Designing a minibinder for a GntR family transcriptional regulator

The target is a GntR family transcriptional regulator from Bacillota.

Target sequence: MGPSYSAKQYDNNSPIYQQIMDRIRREIVAGDWRAGERVPPVRDLALAFGVNPNTMQRSLAELEREGLLYSERTAGRFITADAARIARVREEMARRLAAEFLRQMAGMGCSAAEVRRLLEQAAVQTPLPDGAGAAQGEKEERETAEGGQPV

Starting binder: MSEPERLRALLRRLREARSRAEKRFYLRAIREILEARAGKPGNRVPRGANREYARMWRELLRQERAFR

Computed backbone of the complex, before any changes:
Amino acid sequence: MGPSYSAKQYDNNSPIYQQIMDRIRREIVAGDWRAGERVPPVRDLALAFGVNPNTMQRSLAELEREGLLYSERTAGRFITADAARIARVREEMARRLAAEFLRQMAGMGCSAAEVRRLLEQAAVQTPLPDGAGAAQGEKEERETAEGGQPV
Amino acid sequence: MSEPERLRALLRRLREARSRAEKRFYLRAIREILEARAGKPGNRVPRGANREYARMWRELLRQERAFR
């Protein structure tokens, strides 16, 4: 049995605190962390992510500066309740992925028509929801509002 | 901190958690750490786990059933 894979979980292309930020952004956008929910304490996050608490604190402080998290003095840290901001972050992340995909397709010499056809084929095998309503709440059980707002 | 120490701490937090959101976070974190070592066994204890890891897997599986 080898040790934890935490070193392999993080690459050397960017600072670890930025990689943590990216992971947390993806989790918020995917609905693994619901709007308005309380964020676990820094020590618990550090345990889960396999990093020291100072690194985790830096990541959380920067996410707070970006408006994805906020603090209330005695109650702790929370996921923003600003659904429009979460949607904007999701759109930006999706645009970056789409742009990178197109750059790679262009590099292989694919035409726009070929790219469209390939995407249509892929969508059959990896169906996407038709509307915007599936992303935030559908992966989670449909908790009532009281479940998402700790005091 | 060693991996078993991390897992023991997270399991303790899971047992003490009072909200569903907290339990969900700890369950996910514990499973991810265990799966990184052993692969994805679904609802089974991995065959090659040592005694401590087998105990941790059994507790995770029990807590996941209770959470549902």

Every structure and outcome here comes from computation, and none from measurement.

Problem: Binder Leu10 rests against target Leu47 and Ala48, while Arg13 and Arg24 form salt bridges with target Asp44 and Glu37. Does Leu10Asp/Arg13Phe/Arg24Glu compromise predicted binding relative to the starting design?

Solution: Yes, severely, and no reliable pose emerges. Putting charge on a hydrophobic patch and removing two salt bridges could each contribute.

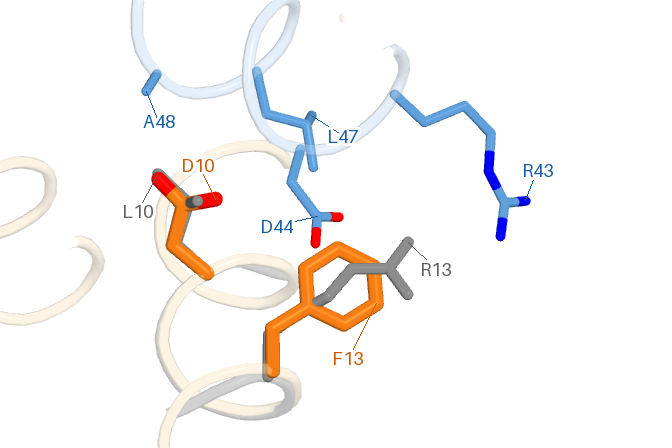
Arg13Phe and Leu10Asp overlaid on the earlier pose near target Arg43, Asp44, Leu47 and Ala48, with old side chains gray, new ones orange and target residues blue. These views use one predicted model apiece and draw its polar contacts as dashes; only those that persist from model to model count as bonds in the text.

Problem: Binder Pro4, Arg44 and Gln63 make no lasting target contact. Would Pro4Glu/Arg44Lys/Gln63Glu be a stronger or weaker candidate in the predictions?

Solution: Neither; it seems equivalent. The replacements also stay off the interface, and the starting design remains the current lead.

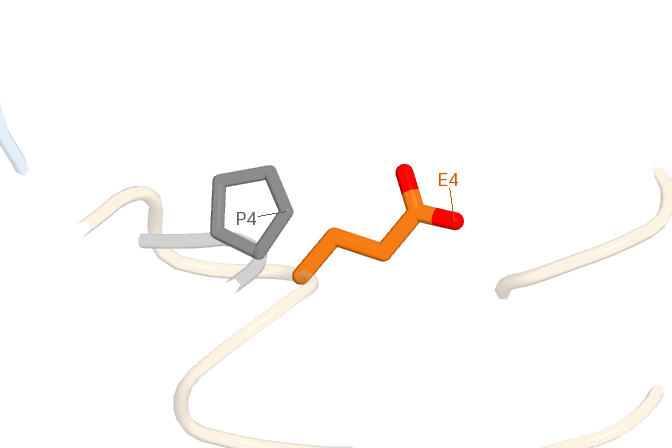
Pro4Glu, with no target residue nearby.

Problem: Binder Leu10 touches target Leu47 and Ala48, and Arg28 pairs with target Glu27. In which direction does Leu10Met/Arg28Glu push predicted binding?

Solution: Downward, with the pose uncertain. Glu28 may repel target Glu27, though the methionine could also fit poorly.

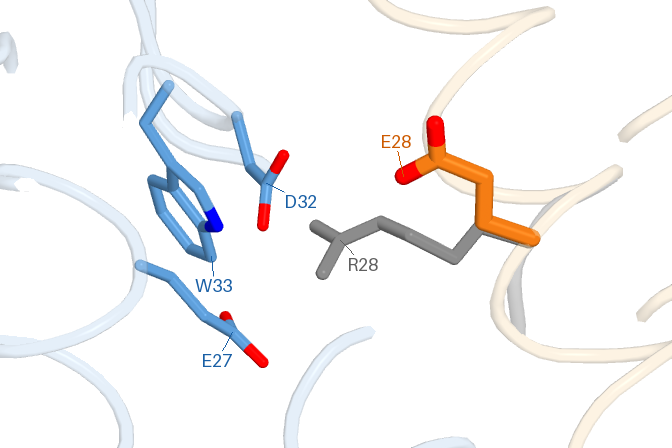
Arg28Glu overlaid on the earlier pose near target Glu27, Asp32 and Trp33.

Problem: On binder helix 2, Arg20 has no steady partner, Arg28 pairs with target Glu27, Ile33 grazes target Leu47 and Ala48, and Arg37 grazes target Tyr5. Is Arg20Tyr/Arg28Leu/Ile33Thr/Arg37Gln a predicted gain, loss or wash?

Solution: A large loss, without a dependable pose. The missing salt bridge is one suspect, and threonine may also weaken the helix.

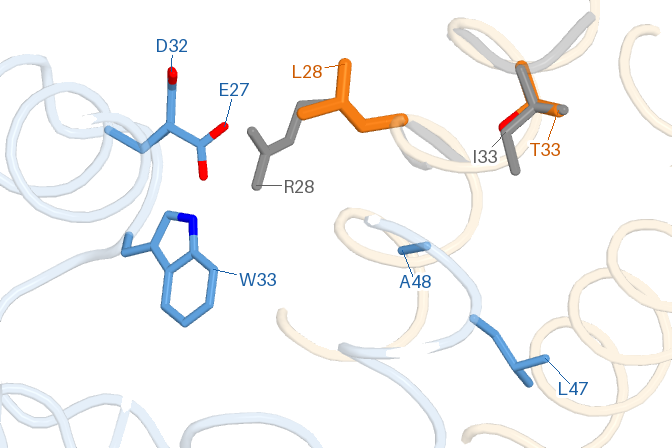
Arg28Leu and Ile33Thr overlaid on the earlier pose near target Glu27, Leu47 and Ala48.

Problem: Binder Glu32 forms a salt bridge with target Arg23, while Ala38 and Asn43 lack steady partners. For predicted binding, is Glu32Tyr/Ala38Phe/Asn43Ser an improvement or a regression?

Solution: An improvement, and it becomes the current lead. The pose shifts, Tyr32 lies against target Arg23, and binder Arg24 picks up target Arg34. Aromatic rings pack well on arginine, a plausible explanation, although three mutations share the credit.

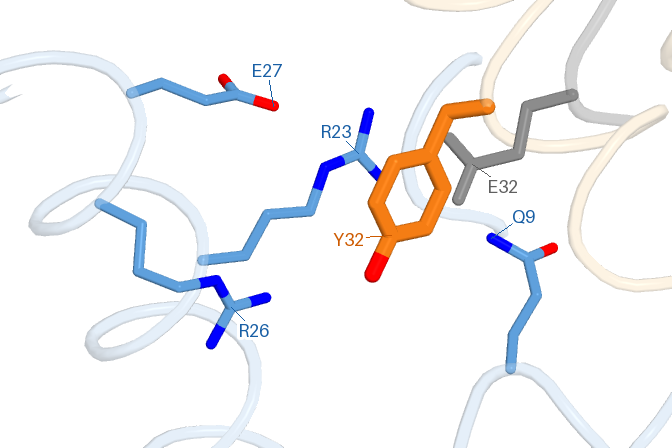
Glu32Tyr near target Gln9, Arg23 and Glu27.

Problem: Binder Arg24 pairs with target Glu37 beside Arg34, Ala29 brushes target Ala48, and Lys40 has no steady partner. Does Arg24Gln/Ala29Val/Lys40Glu compromise predicted binding relative to the current lead?

Solution: Yes, greatly, and the pose is unreliable. Glutamine cannot keep the salt bridge, and branched valine may crowd the spot alanine fills.

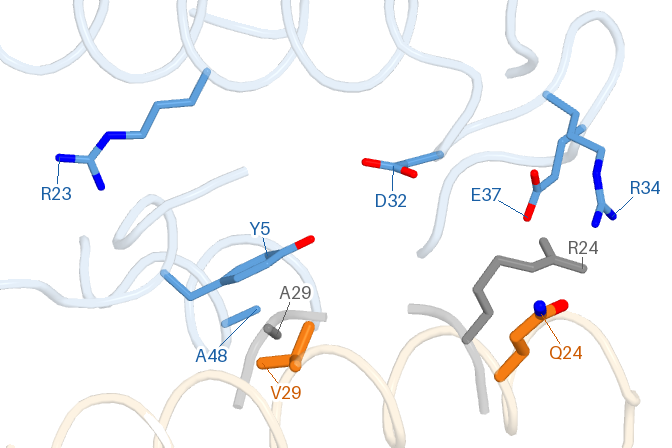
Arg24Gln and Ala29Val near target Arg34, Glu37 and Ala48.

Problem: Binder Phe25 nestles among target Trp33, Pro40, Leu45 and Ala48. Ala36 skims target Lys8 and Gln9, while Glu3 and Lys40 lack steady contacts. Would Glu3Ala/Phe25Glu/Ala36Asp/Lys40Glu be predicted to bind more strongly or more weakly?

Solution: Far more weakly, it seems, with no trustworthy pose. A carboxylate in that hydrophobic pocket is the likeliest cost.

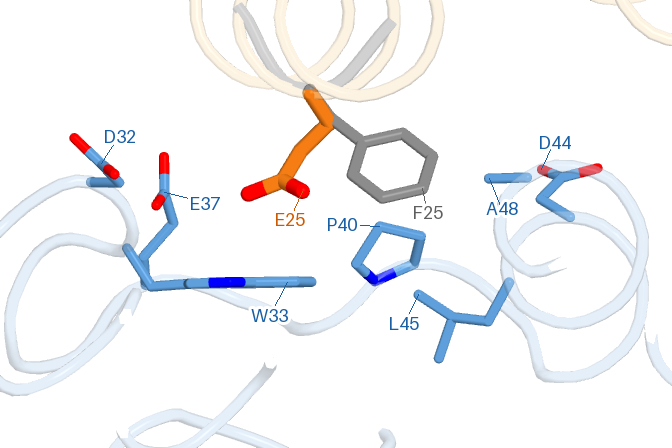
Phe25Glu overlaid on the earlier pose near target Trp33, Pro40, Leu45 and Ala48.

Problem: Binder Leu10 and Phe25 both cover hydrophobic surface around target Ala48. Arg37 grazes target Ser4, and loop residue Gly42 has no steady partner. Which way does Leu10Met/Phe25Arg/Arg37Thr/Gly42Gln push predicted binding?

Solution: Sharply downward, leaving the pose unresolved. The Phe25 pocket probably suits positive charge no better than negative, though the other mutations may contribute.

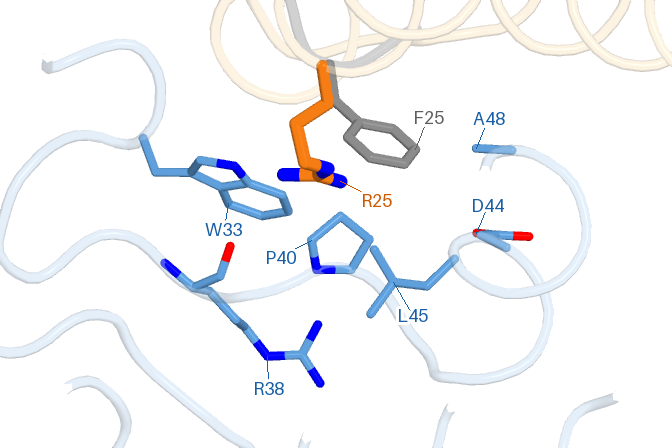
Phe25Arg overlaid on the earlier pose near target Trp33, Pro40 and Leu45.

Problem: Binder Arg6 hydrogen-bonds to the backbone of target Leu47 and Ala48, Tyr26 hydrogen-bonds to target Asp44, and Arg44 makes no steady contact. A quick check on Arg6Asn/Tyr26Gln/Arg44Gln: predicted gain, loss or wash?

Solution: A heavy loss, with no convincing pose. Asn6 and Gln26 are polar, but perhaps too short to reach the same partners.

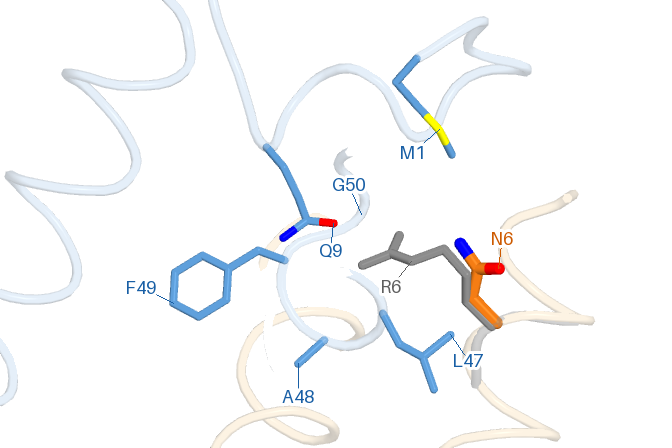
Arg6Asn overlaid on the earlier pose near target Leu47, Ala48 and Gly50.

Problem: Binder Arg13 pairs with target Asp44, Ala21 and Tyr32 rest on target Glu37 and Arg23, and Arg37 grazes target Ser4. Is Arg13Met/Ala21Leu/Tyr32Met/Arg37Trp a predicted improvement or regression?

Solution: A major regression, and the pose is doubtful. A salt bridge and a contacting ring go while bulk is added elsewhere, so the cause cannot be isolated.

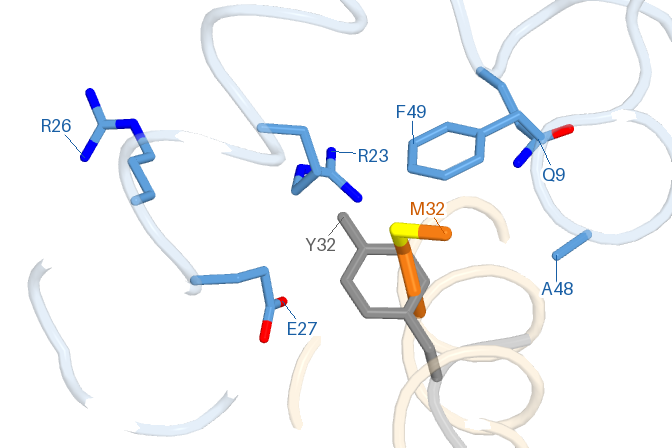
Tyr32Met near target Gln9, Arg23 and Phe49.

Problem: Binder Tyr32 lies against target Arg23, and loop residue Pro41 has no steady partner. Does Tyr32Glu/Pro41Ser compromise predicted binding?

Solution: Yes, it does. In a shifted pose, Glu32 regains its salt bridge to target Arg23 but sits near target Glu27. That repulsion and the lost ring packing may outweigh the bridge.

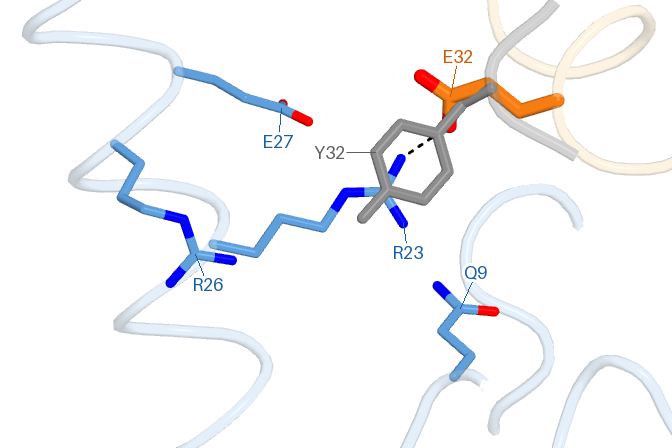
Tyr32Glu near target Arg23 and Glu27.

Problem: Binder Phe25 fills the pocket beside target Trp33, and Tyr32 covers target Arg23. Arg44 and Gln63 are off the interface. Would Phe25Arg/Tyr32Ala/Arg44Ala/Gln63Glu be a stronger or weaker candidate, as modelled?

Solution: Much weaker, it seems, with no settled pose. Removing two interface rings probably matters most, since Gln63Glu appeared earlier in a neutral candidate.

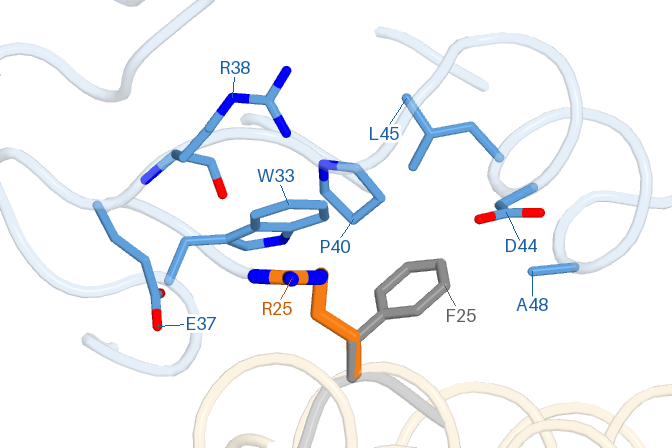
Phe25Arg overlaid on the earlier pose near target Trp33, Pro40, Leu45 and Ala48.

Problem: Binder Arg6 bonds to the target backbone at Leu47 and Ala48 and touches Gly50, while Glu3 and Lys40 lack steady contacts. In which direction does Glu3Pro/Arg6Tyr/Lys40Arg move predicted binding?

Solution: Steeply downward, and the placement is uncertain. Tyrosine cannot reproduce arginine's several hydrogen-bond donors, and proline might disturb helix 1.

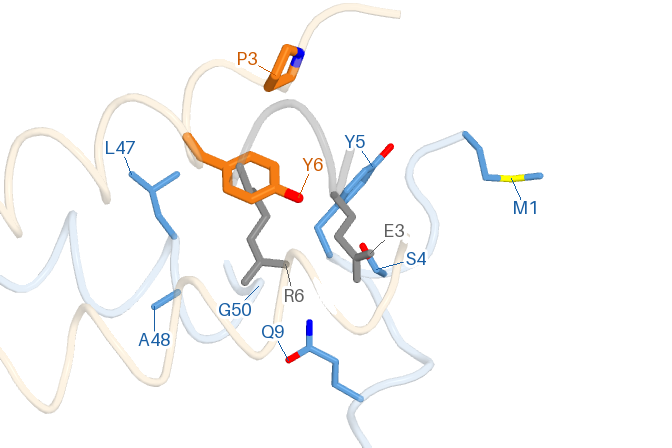
Arg6Tyr and Glu3Pro near target Gln9, Leu47, Ala48 and Gly50.

Problem: Binder Leu11 and Glu22, on helices 1 and 2, make no lasting target contact. Is Leu11Phe/Glu22Thr a predicted gain, loss or wash?

Solution: A wash, so the current lead stays. The pose shifts and binder Arg24 stops resting on target Arg34, but neither new side chain engages the target.

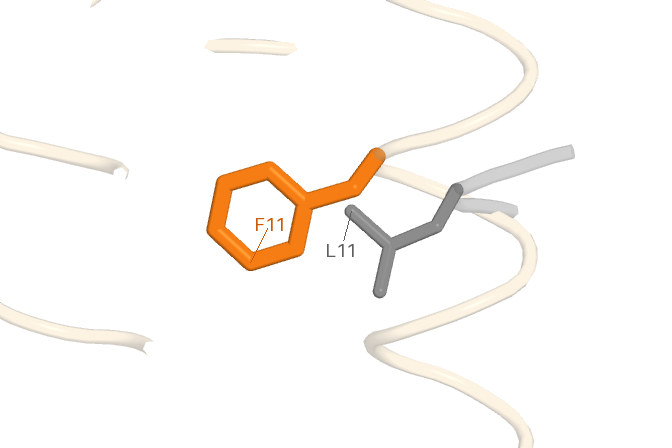
Leu11Phe, with no target residue nearby.

Problem: Binder Arg20 on helix 2 and Phe67 on helix 3 also lack steady partners. Is Arg20Lys/Phe67Ala an improvement or a regression in predicted binding?

Solution: An improvement, and both mutations enter the current lead. The pose shifts, bringing binder Arg37 near the like-charged target Lys8, and neither replacement gains a partner. The contacts do not explain this result.

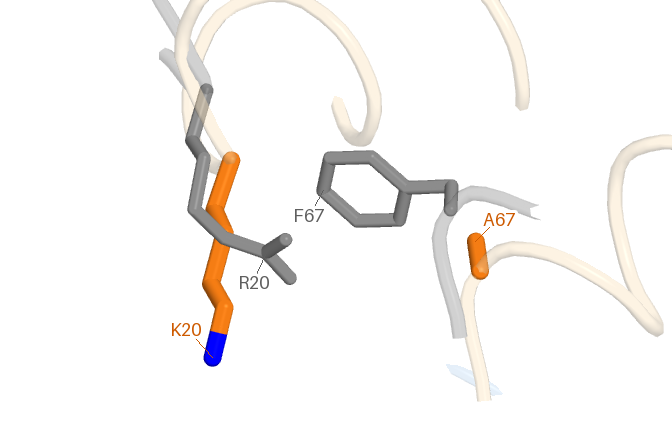
Phe67Ala and Arg20Lys, with no target residue nearby.

Problem: Binder Arg24 pairs with target Glu37. Arg28 pairs with target Glu27 and hydrogen-bonds to the backbone of target Asp32, while terminal Arg68 has no steady partner. Does Arg24Lys/Arg28Lys/Arg68Tyr compromise predicted binding?

Solution: Yes, substantially. The pose moves, and Lys24 pairs with target Glu140 instead. Lys28 bridges target Glu27 and Asp32 without the backbone bond, and binder Arg6 loses a hydrogen bond to target Gln9. Charge is preserved, so arginine's reach and bonding geometry may matter.

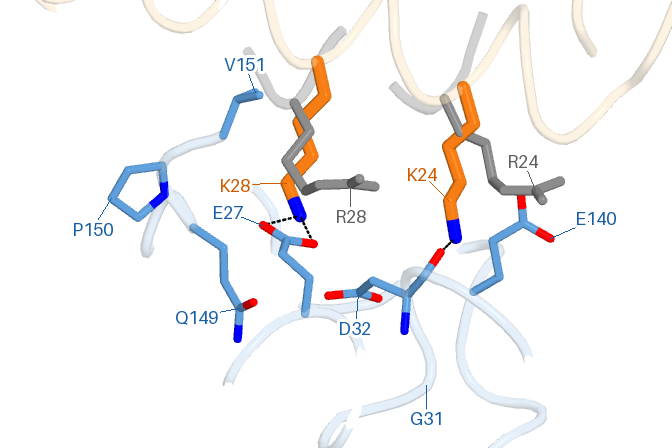
Arg28Lys and Arg24Lys near target Glu27, Asp32 and Glu140.

Problem: Binder Tyr32 now touches target Gln9 and Arg23, while Glu22, Pro41 and Trp57 lack steady contacts. Would Glu22Thr/Tyr32Trp/Pro41Ser/Trp57Phe be predicted to bind more strongly or more weakly?

Solution: More strongly, it seems, and it becomes the current lead. Trp32 keeps both contacts and adds target Tyr10 and Phe49. Binder Glu3 hydrogen-bonds to target Ser6, and Ala36 settles against target Gln9. The larger ring is a likely contributor, though it is not tested alone.

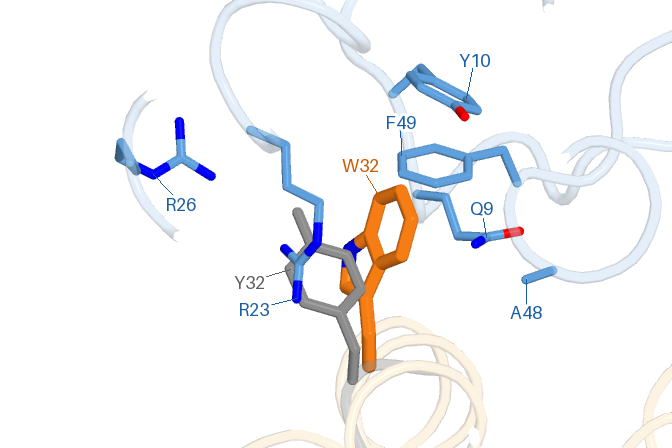
Tyr32Trp near target Gln9, Tyr10, Arg23 and Phe49.

Problem: Binder Ala9 and Leu10 rest on target Leu47, Leu10 also touches target Ala48, and Arg24 pairs with target Glu37. Which way does Ala9Ser/Leu10Arg/Arg24Tyr push predicted binding?

Solution: Far downward, with no credible pose. Polar groups on the hydrophobic patch and the missing salt bridge are both plausible causes.

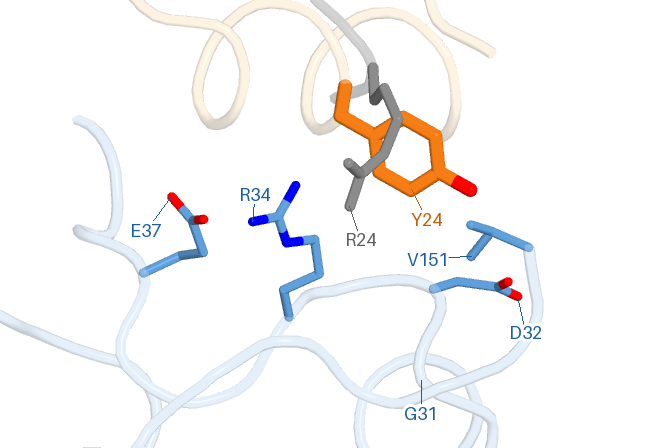
Arg24Tyr near target Asp32, Arg34 and Glu37.

Problem: Binder Met1 touches target Leu47, and Arg6 bonds to target Gln9 and the backbone of Leu47 and Ala48. Trp32 spans target Gln9, Tyr10, Arg23 and Phe49, and Ala36 meets target Lys8 and Gln9. Is Met1Gln/Arg6Leu/Trp32Phe/Ala36Leu a predicted gain, loss or wash?

Solution: A large loss, and the pose is unclear. Leu6 cannot make those hydrogen bonds, Phe32 offers less surface, and Leu36 may crowd the target.

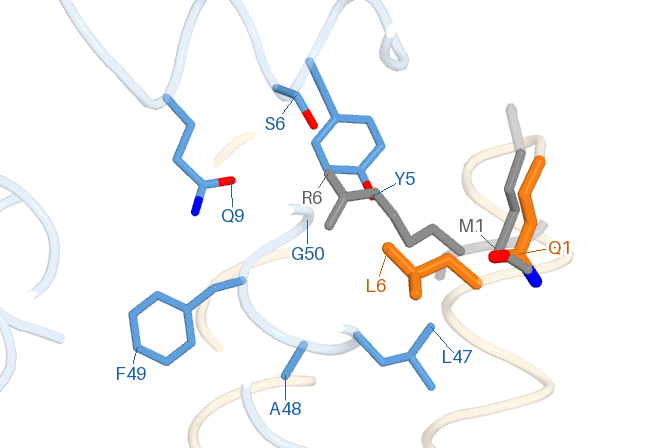
Arg6Leu and Met1Gln near target Gln9, Leu47 and Ala48.

The best design overall carries Arg20Lys/Glu22Thr/Glu32Trp/Ala38Phe/Pro41Ser/Asn43Ser/Trp57Phe/Phe67Ala. It has a confidently modelled interface and is predicted to bind far better than the start.

Final binder: MSEPERLRALLRRLREARSKATKRFYLRAIRWILEARFGKSGSRVPRGANREYARMFRELLRQERAAR

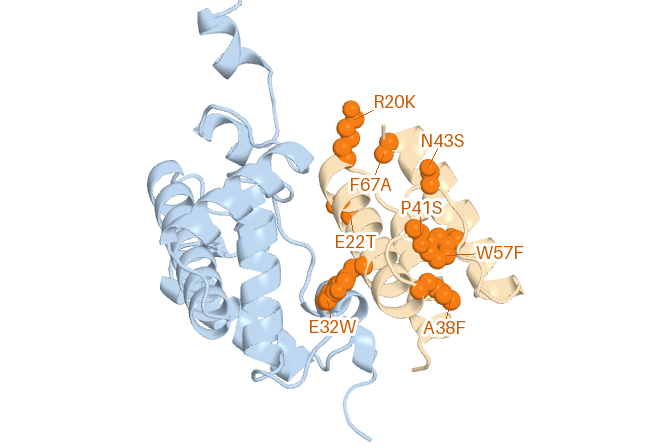
The final complex, with the target pale blue, the binder pale orange and side chains that differ from the start as orange spheres.

The predictions favor a hydrophobic center on the binder: Phe25 among target Trp33, Pro40, Leu45 and Ala48, with Leu10 against target Leu47 and Ala48. At binder position 32 they favor a large aromatic, with tryptophan reaching target Gln9, Tyr10, Arg23 and Phe49.

Around this center, they favor binder arginines at 6 for the target backbone at Leu47 and Ala48, at 13 for target Asp44, at 24 for target Glu37, and at 28 for target Glu27 and Asp32. Binder Tyr26 adds a hydrogen bond to target Asp44, and small alanines remain at the close contacts 9, 21, 29 and 36.

The predictions discourage charge at binder positions 10 and 25, glutamate at 32, and replacing the interface arginines, even with lysine. Because every candidate combines mutations, these preferences for individual positions remain inferences.